Client: What surface does this minibinder cover on its target, a DUF2188 domain-containing protein from Brevundimonas?

The target sequence is: MTALSDTIQFTVIRGEGDWRVLRDGRDAGHFDFSVDAIESALVRATTLIEKGETVEVFVQDAAGQLRQVDPVGGEVLH

The starting binder is: SIGVSEEELEEALSEAIQEFIKEKGSIPPSIWLMKVSVSFIEKLKERYGLTERDLYELFDNDPEFAVFLAAYREVMKLLAAQ

Backbone model:
């Protein structure tokens, strides 16, 4: 909840003609397609979870809202 | 757009989930996601005649579903590496 949390957050957002990954609000990659950005975020999140970190992944939907994705459990979007 | 509505995406995903619903909880969650994702993506390709390029465009318009294509690609990469 605060910037000092132990939780690592990846956020996938639409940019100008591309997709960006942010890690804790900092630029962590640029990708032509959403799938590439999400794949990068999920791979990195999974690696960190395996090391024992708490990680959250968010993806910006078509309406511009951030939706949380479970990088391990594969929960369907609600 | 590609001509697949969000409602059609939800239906195909629900069907893919139902194929593996009995395995949920008895196999690792990441493996369950991979199985569902492969089934979901293959259903879209077969049912709607979609190419790989079509899937990228489709999921740029409905990015909340793109996680399943990302998982599908990871499976395909792992299989190709063998």
């Amino acid at each position: 909840m605060t910037a000092l949390s132990d939780t690592i957050q990846f956020t996938v957002i639409r940019g100008e003609g591309d997709w960006r990954v942010l890690r804790d609000g900092r630029d962590a990659g640029h990708f032509d397609f959403s799938v590439d950005a999400i794949e990068s975020a999920l791979v990195r999140a999974t690696t960190l979870i395996e090391k024992g970190e708490t990680v959250e992944v968010f993806v910006q939907d078509a309406a511009g809202q951030l939706r949380q994705v479970d990088p391990v459990g594969g929960e369907v979007l609600h | 757009s590609i001509g697949v509505s969000e409602e059609e995406l939800e239906e195909a995903l629900s069907e893919a989930i139902q194929e593996f619903i009995k395995e949920k909880g008895s196999i690792p969650p990441s493996i369950w996601l991979m199985k569902v994702s492969v089934s979901f993506i293959e259903k879209l390709k077969e049912r709607y005649g979609l190419t790989e390029r079509d899937l990228y465009e489709l999921f740029d318009n409905d990015p909340e579903f793109a996680v399943f294509l990302a998982a599908y690609r990871e499976v395909m990469k792992l299989l190709a590496a063998q």

Consultant: It covers a target helix bearing Ser34, Val35 and the acidic Asp36 and Glu39, plus nearby strands and loops around Trp19, Asp61 and Gly74. All structures and outcomes here are computed, so read them as predictions rather than measurements.

Client: The first step is Tyr56Phe, where the binder's tyrosine rests against target Phe33 and Val35. Is that enhancing, neutral or detrimental?

Consultant: Detrimental, by prediction, so the start remains the incumbent, our best design so far. The variant cannot be placed reliably, leaving the role of the lost hydroxyl unclear.

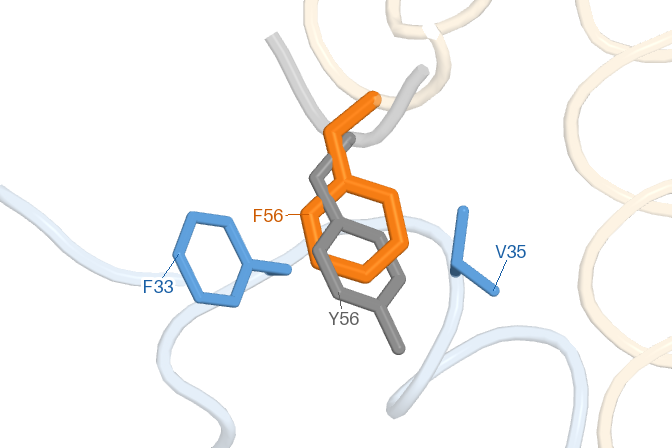
Tyr56Phe beside target Phe33 and Val35, with the old side chain gray, the new one orange and target residues blue. Dashes in these pictures mark polar contacts in a single prediction; some don't hold up in repeat predictions, and the text doesn't count them.

Client: Val67Met/Ala70Gly changes a valine grazing target Ile38, Leu42 and Val69, and an alanine grazing Val35 and Glu39. True or false: it binds less tightly?

Consultant: True, as modelled. No dependable pose emerges; methionine might crowd the interface, or glycine might loosen the helix.

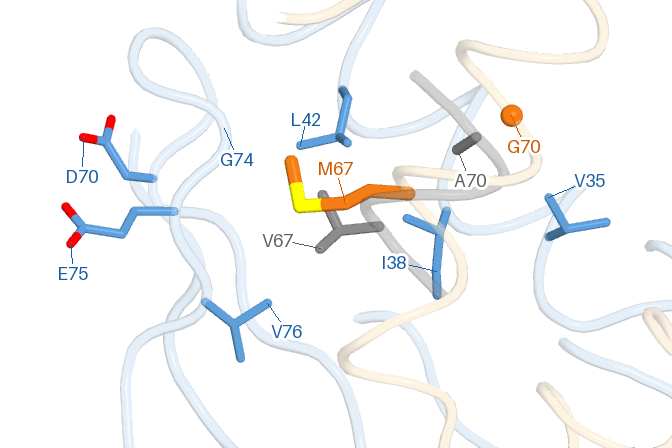
Val67Met/Ala70Gly with target Val35, Ile38 and Leu42.

Client: In Pro63Tyr/Phe65Ile, the proline contacts target Trp19, Asp61 and Ala62, while the phenylalanine has no steady partner. Should it keep, gain or lose binding?

Consultant: It is predicted to lose binding. Its placement is uncertain; compact proline may suit the start of this binder helix, but either mutation could be responsible.

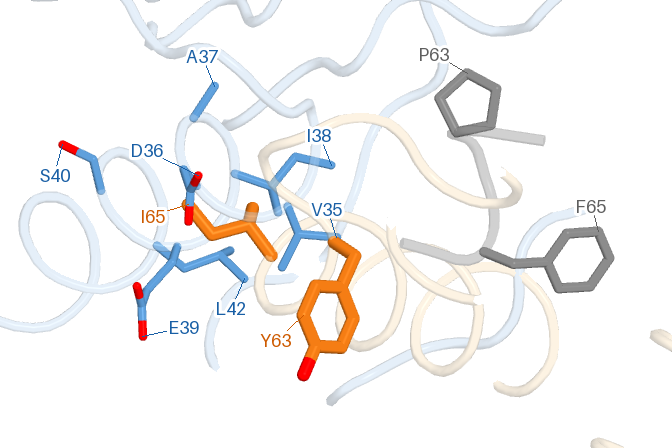
Pro63Tyr/Phe65Ile laid onto the incumbent's pose, with target Val35, Ile38 and Glu39.

Client: Binder Phe68 lies against target Val76. What's the verdict on Phe68Tyr?

Consultant: Favourable: predicted binding improves, making this the incumbent. The tyrosine only brushes target Gly74, but binder Lys24 gains a salt bridge to target Glu75, and binder Arg53 meets target Phe33. The benefit may be indirect.

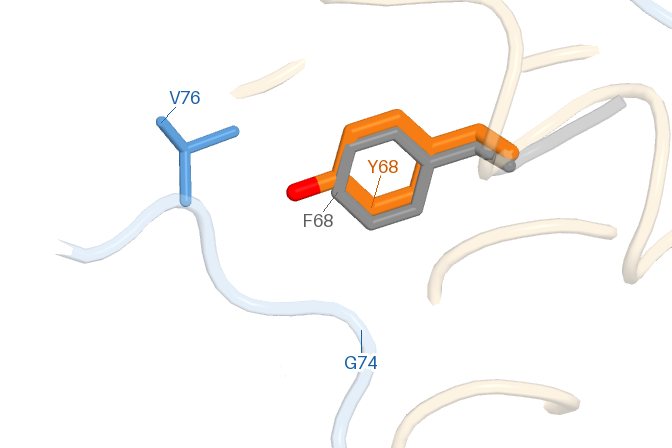
Phe68Tyr with target Gly74 and Val76.

Client: Ala66Arg/Arg73Glu replaces an alanine skimming target Ser34, Val35 and Ile38, and an arginine that contacts Val35 and forms salt bridges with Asp36 and Glu39. How would you classify it?

Consultant: Strongly detrimental in the prediction, with no reliable pose. Glutamate probably repels the two target acids, and arginine may not fit at binder position 66.

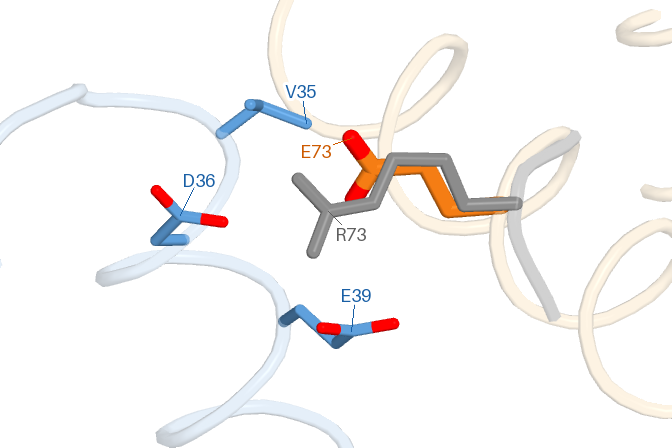
Arg73Glu laid onto the incumbent's pose, with target Val35, Asp36 and Glu39.

Client: Binder Lys77 forms a salt bridge with target Glu39. True or false: Lys77Arg weakens binding?

Consultant: False; it is predicted to bind more tightly, and joins Phe68Tyr in the incumbent. The contacts don't explain why: the arginine has no steady partner in this model, and binder Arg53 leaves target Phe33.

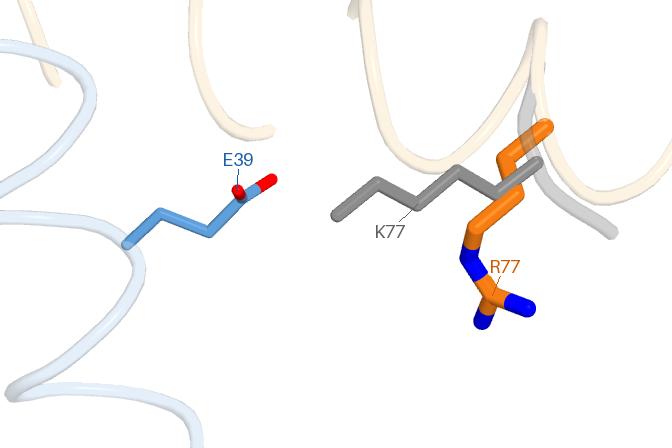
Lys77Arg with target Glu39.

Client: Arg73Lys alters the arginine touching target Val35, Asp36 and Glu39. Is binding kept, gained or lost?

Consultant: A large loss is expected. Lysine keeps both salt bridges but not the packing against target Val35, suggesting that charge alone is insufficient.

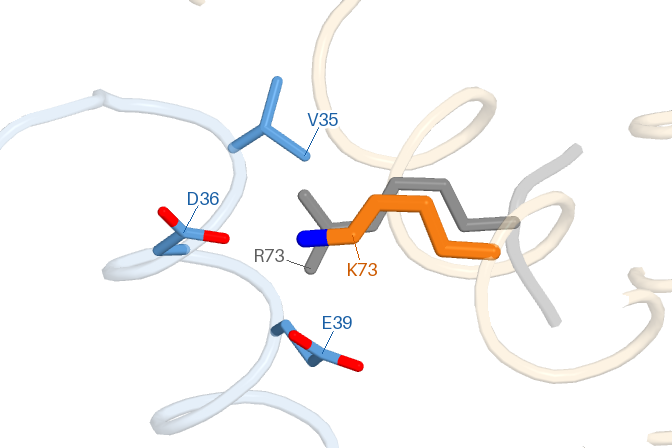
Arg73Lys with target Val35, Asp36 and Glu39.

Client: What's the verdict on Pro29Ser/Tyr56Phe? The proline grazes target Gly73, and the tyrosine sits against Phe33 and Val35.

Consultant: Unfavourable, with weaker predicted binding. Serine brushes target Val72 and Gly73, and phenylalanine keeps the ring contacts, but binder Arg73 slips off target Val35. Tyr56Phe also hurt alone, so the hydroxyl may matter indirectly.

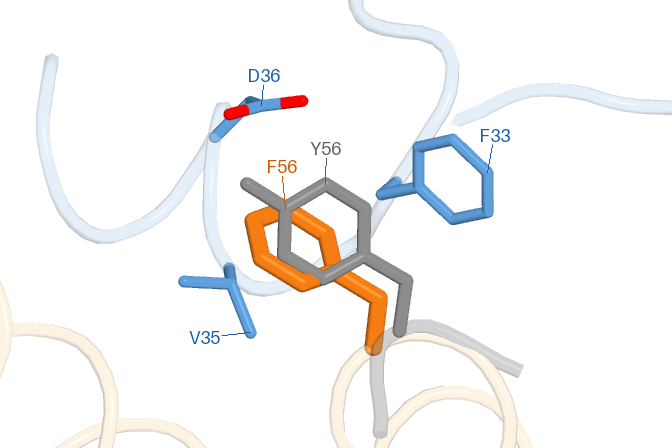
Tyr56Phe with target Phe33, Val35 and Asp36.

Client: Binder Glu64 lies against target Asp61 and hydrogen-bonds to the backbone of Ala62. Is Glu64Gln enhancing, neutral or detrimental?

Consultant: Strongly detrimental, as computed. Glutamine still touches target Asp61 but loses the hydrogen bond, which apparently outweighs any relief from repulsion between the acids.

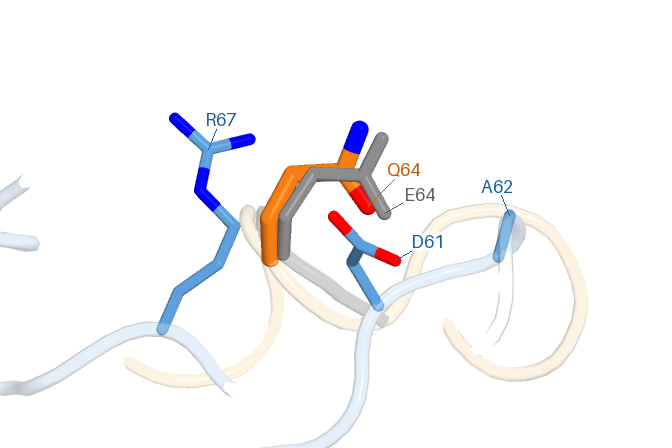
Glu64Gln with target Asp61, Ala62 and Arg67.

Client: Arg73Ile revisits the arginine spanning target Val35, Asp36 and Glu39. True or false: it binds less tightly than the incumbent?

Consultant: True, by prediction. Isoleucine only skims target Val35 and Glu39, so lost packing and salt bridges probably both count. The contacts don't explain why lysine fares worse still.

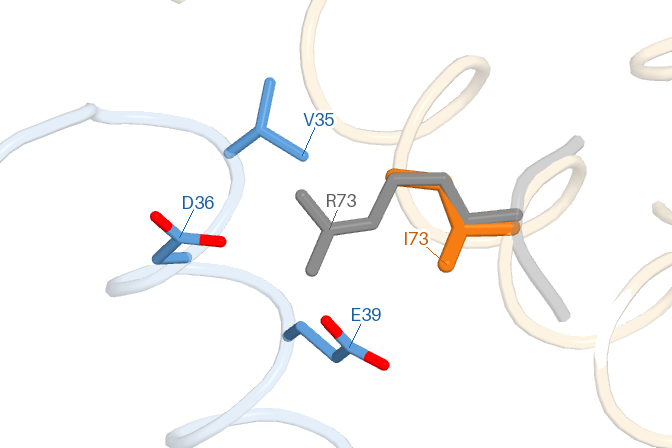
Arg73Ile with target Val35, Asp36 and Glu39.

Client: Glu64Asp shortens the side chain that meets target Asp61 and Ala62. Should it keep, gain or lose binding?

Consultant: It is expected to lose a great deal. No trustworthy pose results; aspartate keeps the charge but perhaps cannot reach the target backbone.

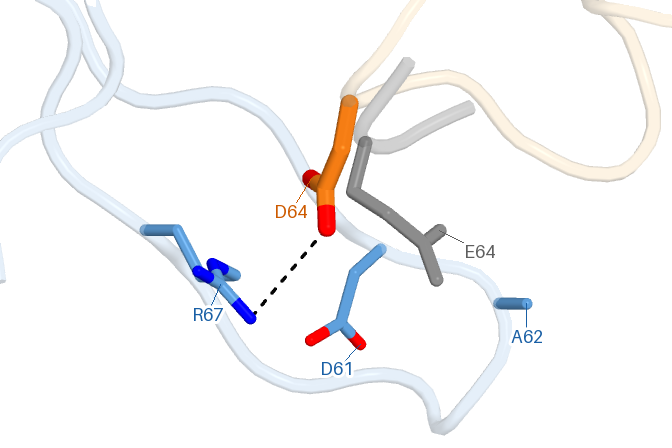
Glu64Asp with target Asp61, Ala62 and Arg67.

Client: Binder Ser30 lightly touches target Val72 and Gly73. What's the verdict on Ser30Arg?

Consultant: Unfavourable, with far weaker predicted binding. The binder's placement becomes uncertain, possibly because arginine is too bulky beside this target loop.

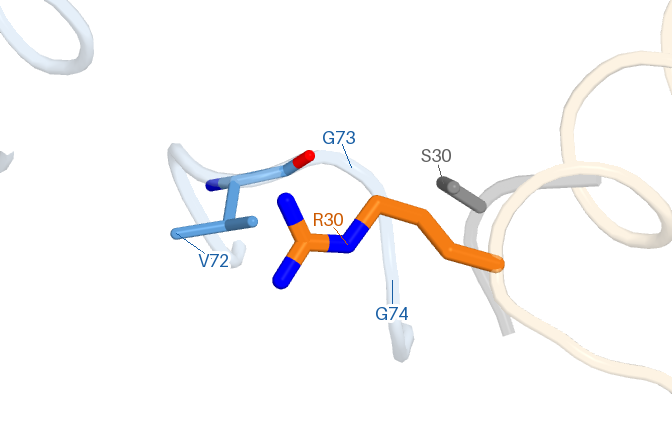
Ser30Arg laid onto the incumbent's pose, with target Val72, Gly73 and Gly74.

Client: How would you classify Glu64Leu, again at the glutamate contacting target Asp61 and Ala62?

Consultant: Strongly detrimental in the model, without a settled pose. Leucine's side chain cannot hydrogen-bond, and all three replacements suggest a need for both glutamate's length and its carboxylate.

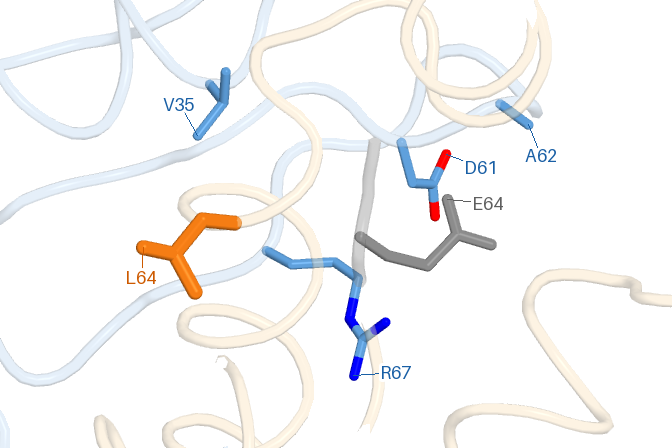
Glu64Leu laid onto the incumbent's pose, with target Asp61, Ala62 and Arg67.

Client: In the incumbent, binder Ala70 rests on target Glu39. True or false: Ala70Arg binds less tightly?

Consultant: True, and by a wide predicted margin. Arginine lies against target Glu39 and Leu42 without forming a salt bridge. Its bulk may disturb the fit, though the contacts don't establish that.

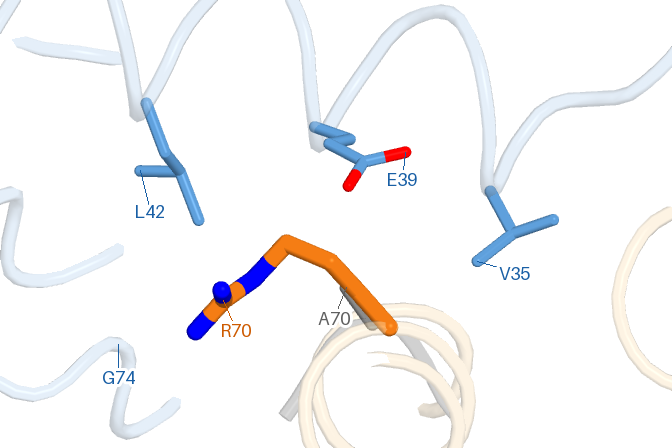
Ala70Arg with target Val35, Glu39 and Leu42.

Client: In Phe59Met/Asp62Tyr, the phenylalanine's backbone hydrogen-bonds to target Ser34, and the aspartate, in a binder loop, has no steady contact. Is binding kept, gained or lost?

Consultant: A large gain is predicted, and both mutations enter the incumbent. Methionine keeps the backbone bond, tyrosine settles against target Ala62, and binder Ala66 now packs against target Ser34. The fit may be closer, but neither mutation can be credited alone.

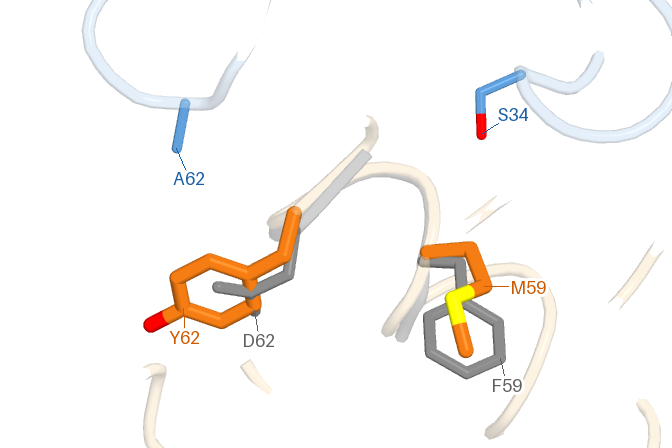
Phe59Met/Asp62Tyr with target Ser34 and Ala62.

Client: What's the verdict on Met59Val/Ala66Glu? The methionine's backbone bonds to target Ser34, and the alanine sits against Ser34 and Val35.

Consultant: Unfavourable, with much weaker computed binding and no credible pose. Branched valine may strain its helix, or glutamate may crowd a tight spot near the target's acids.

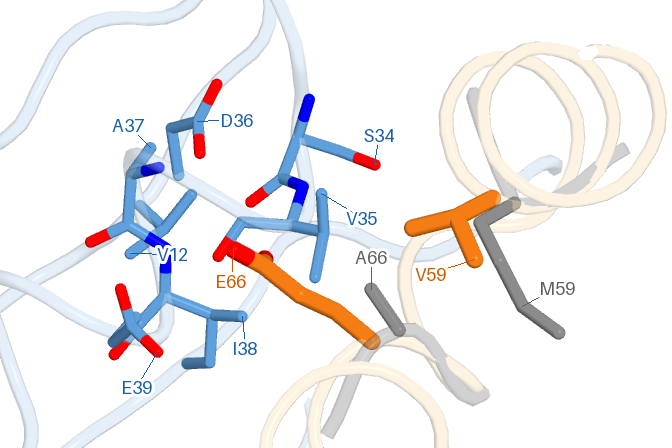
Met59Val/Ala66Glu laid onto the incumbent's pose, with target Ser34, Val35 and Asp36.

Client: Ala66Phe/Val67Ile changes that alanine against target Ser34 and Val35, plus a valine now touching target Gly74. Is this step enhancing, neutral or detrimental?

Consultant: Strongly detrimental, by prediction. The complex has no clear arrangement; both side chains grow, so crowding is plausible.

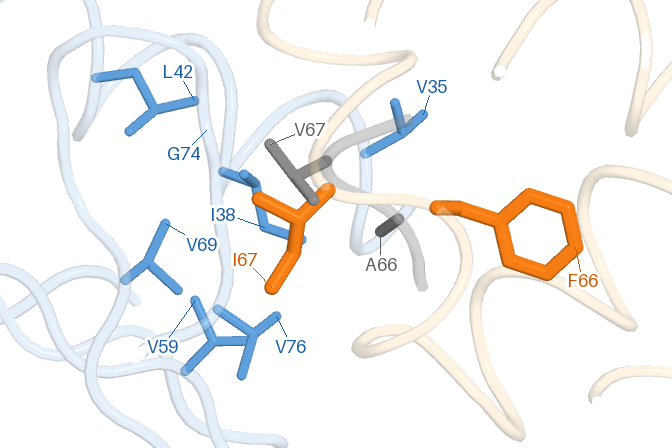
Ala66Phe/Val67Ile with target Val35, Ile38 and Gly74.

Client: Which design ranks best overall?

Consultant: The one carrying Phe59Met/Asp62Tyr/Phe68Tyr/Lys77Arg, with a confidently modelled interface and far better predicted binding than the start.

Its sequence is: SIGVSEEELEEALSEAIQEFIKEKGSIPPSIWLMKVSVSFIEKLKERYGLTERDLYELMDNYPEFAVYLAAYREVMRLLAAQ

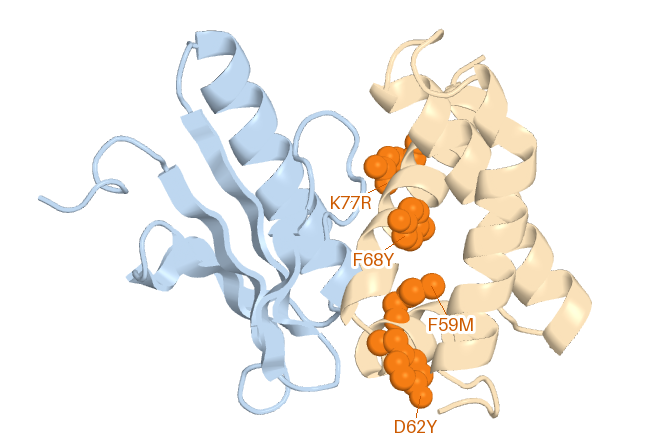
The whole final complex, with the target pale blue, the binder pale orange and side chains that differ from the start as orange spheres.

Client: What does this target want from a binder?

Consultant: The predictions favor arginine facing the acidic helix. Binder Arg73 covers target Val35 while pairing with Asp36 and Glu39, and binder Arg77 also pairs with that glutamate in the final model. They favor binder Glu64, reaching the backbone of target Ala62, along with tyrosines at binder positions 56 and 68, and Met59 together with Tyr62.

Binder Asp60, never varied, hydrogen-bonds to target Arg14, Trp19 and Ser34, while binder Pro63 lies against that same tryptophan. Compact side chains appear preferable at binder positions 30, 66, 67 and 70, although 66 and 67 are changed only in double mutants. The models argue against adding bulk there, and against even conservative replacements for binder Tyr56, Glu64 or Arg73.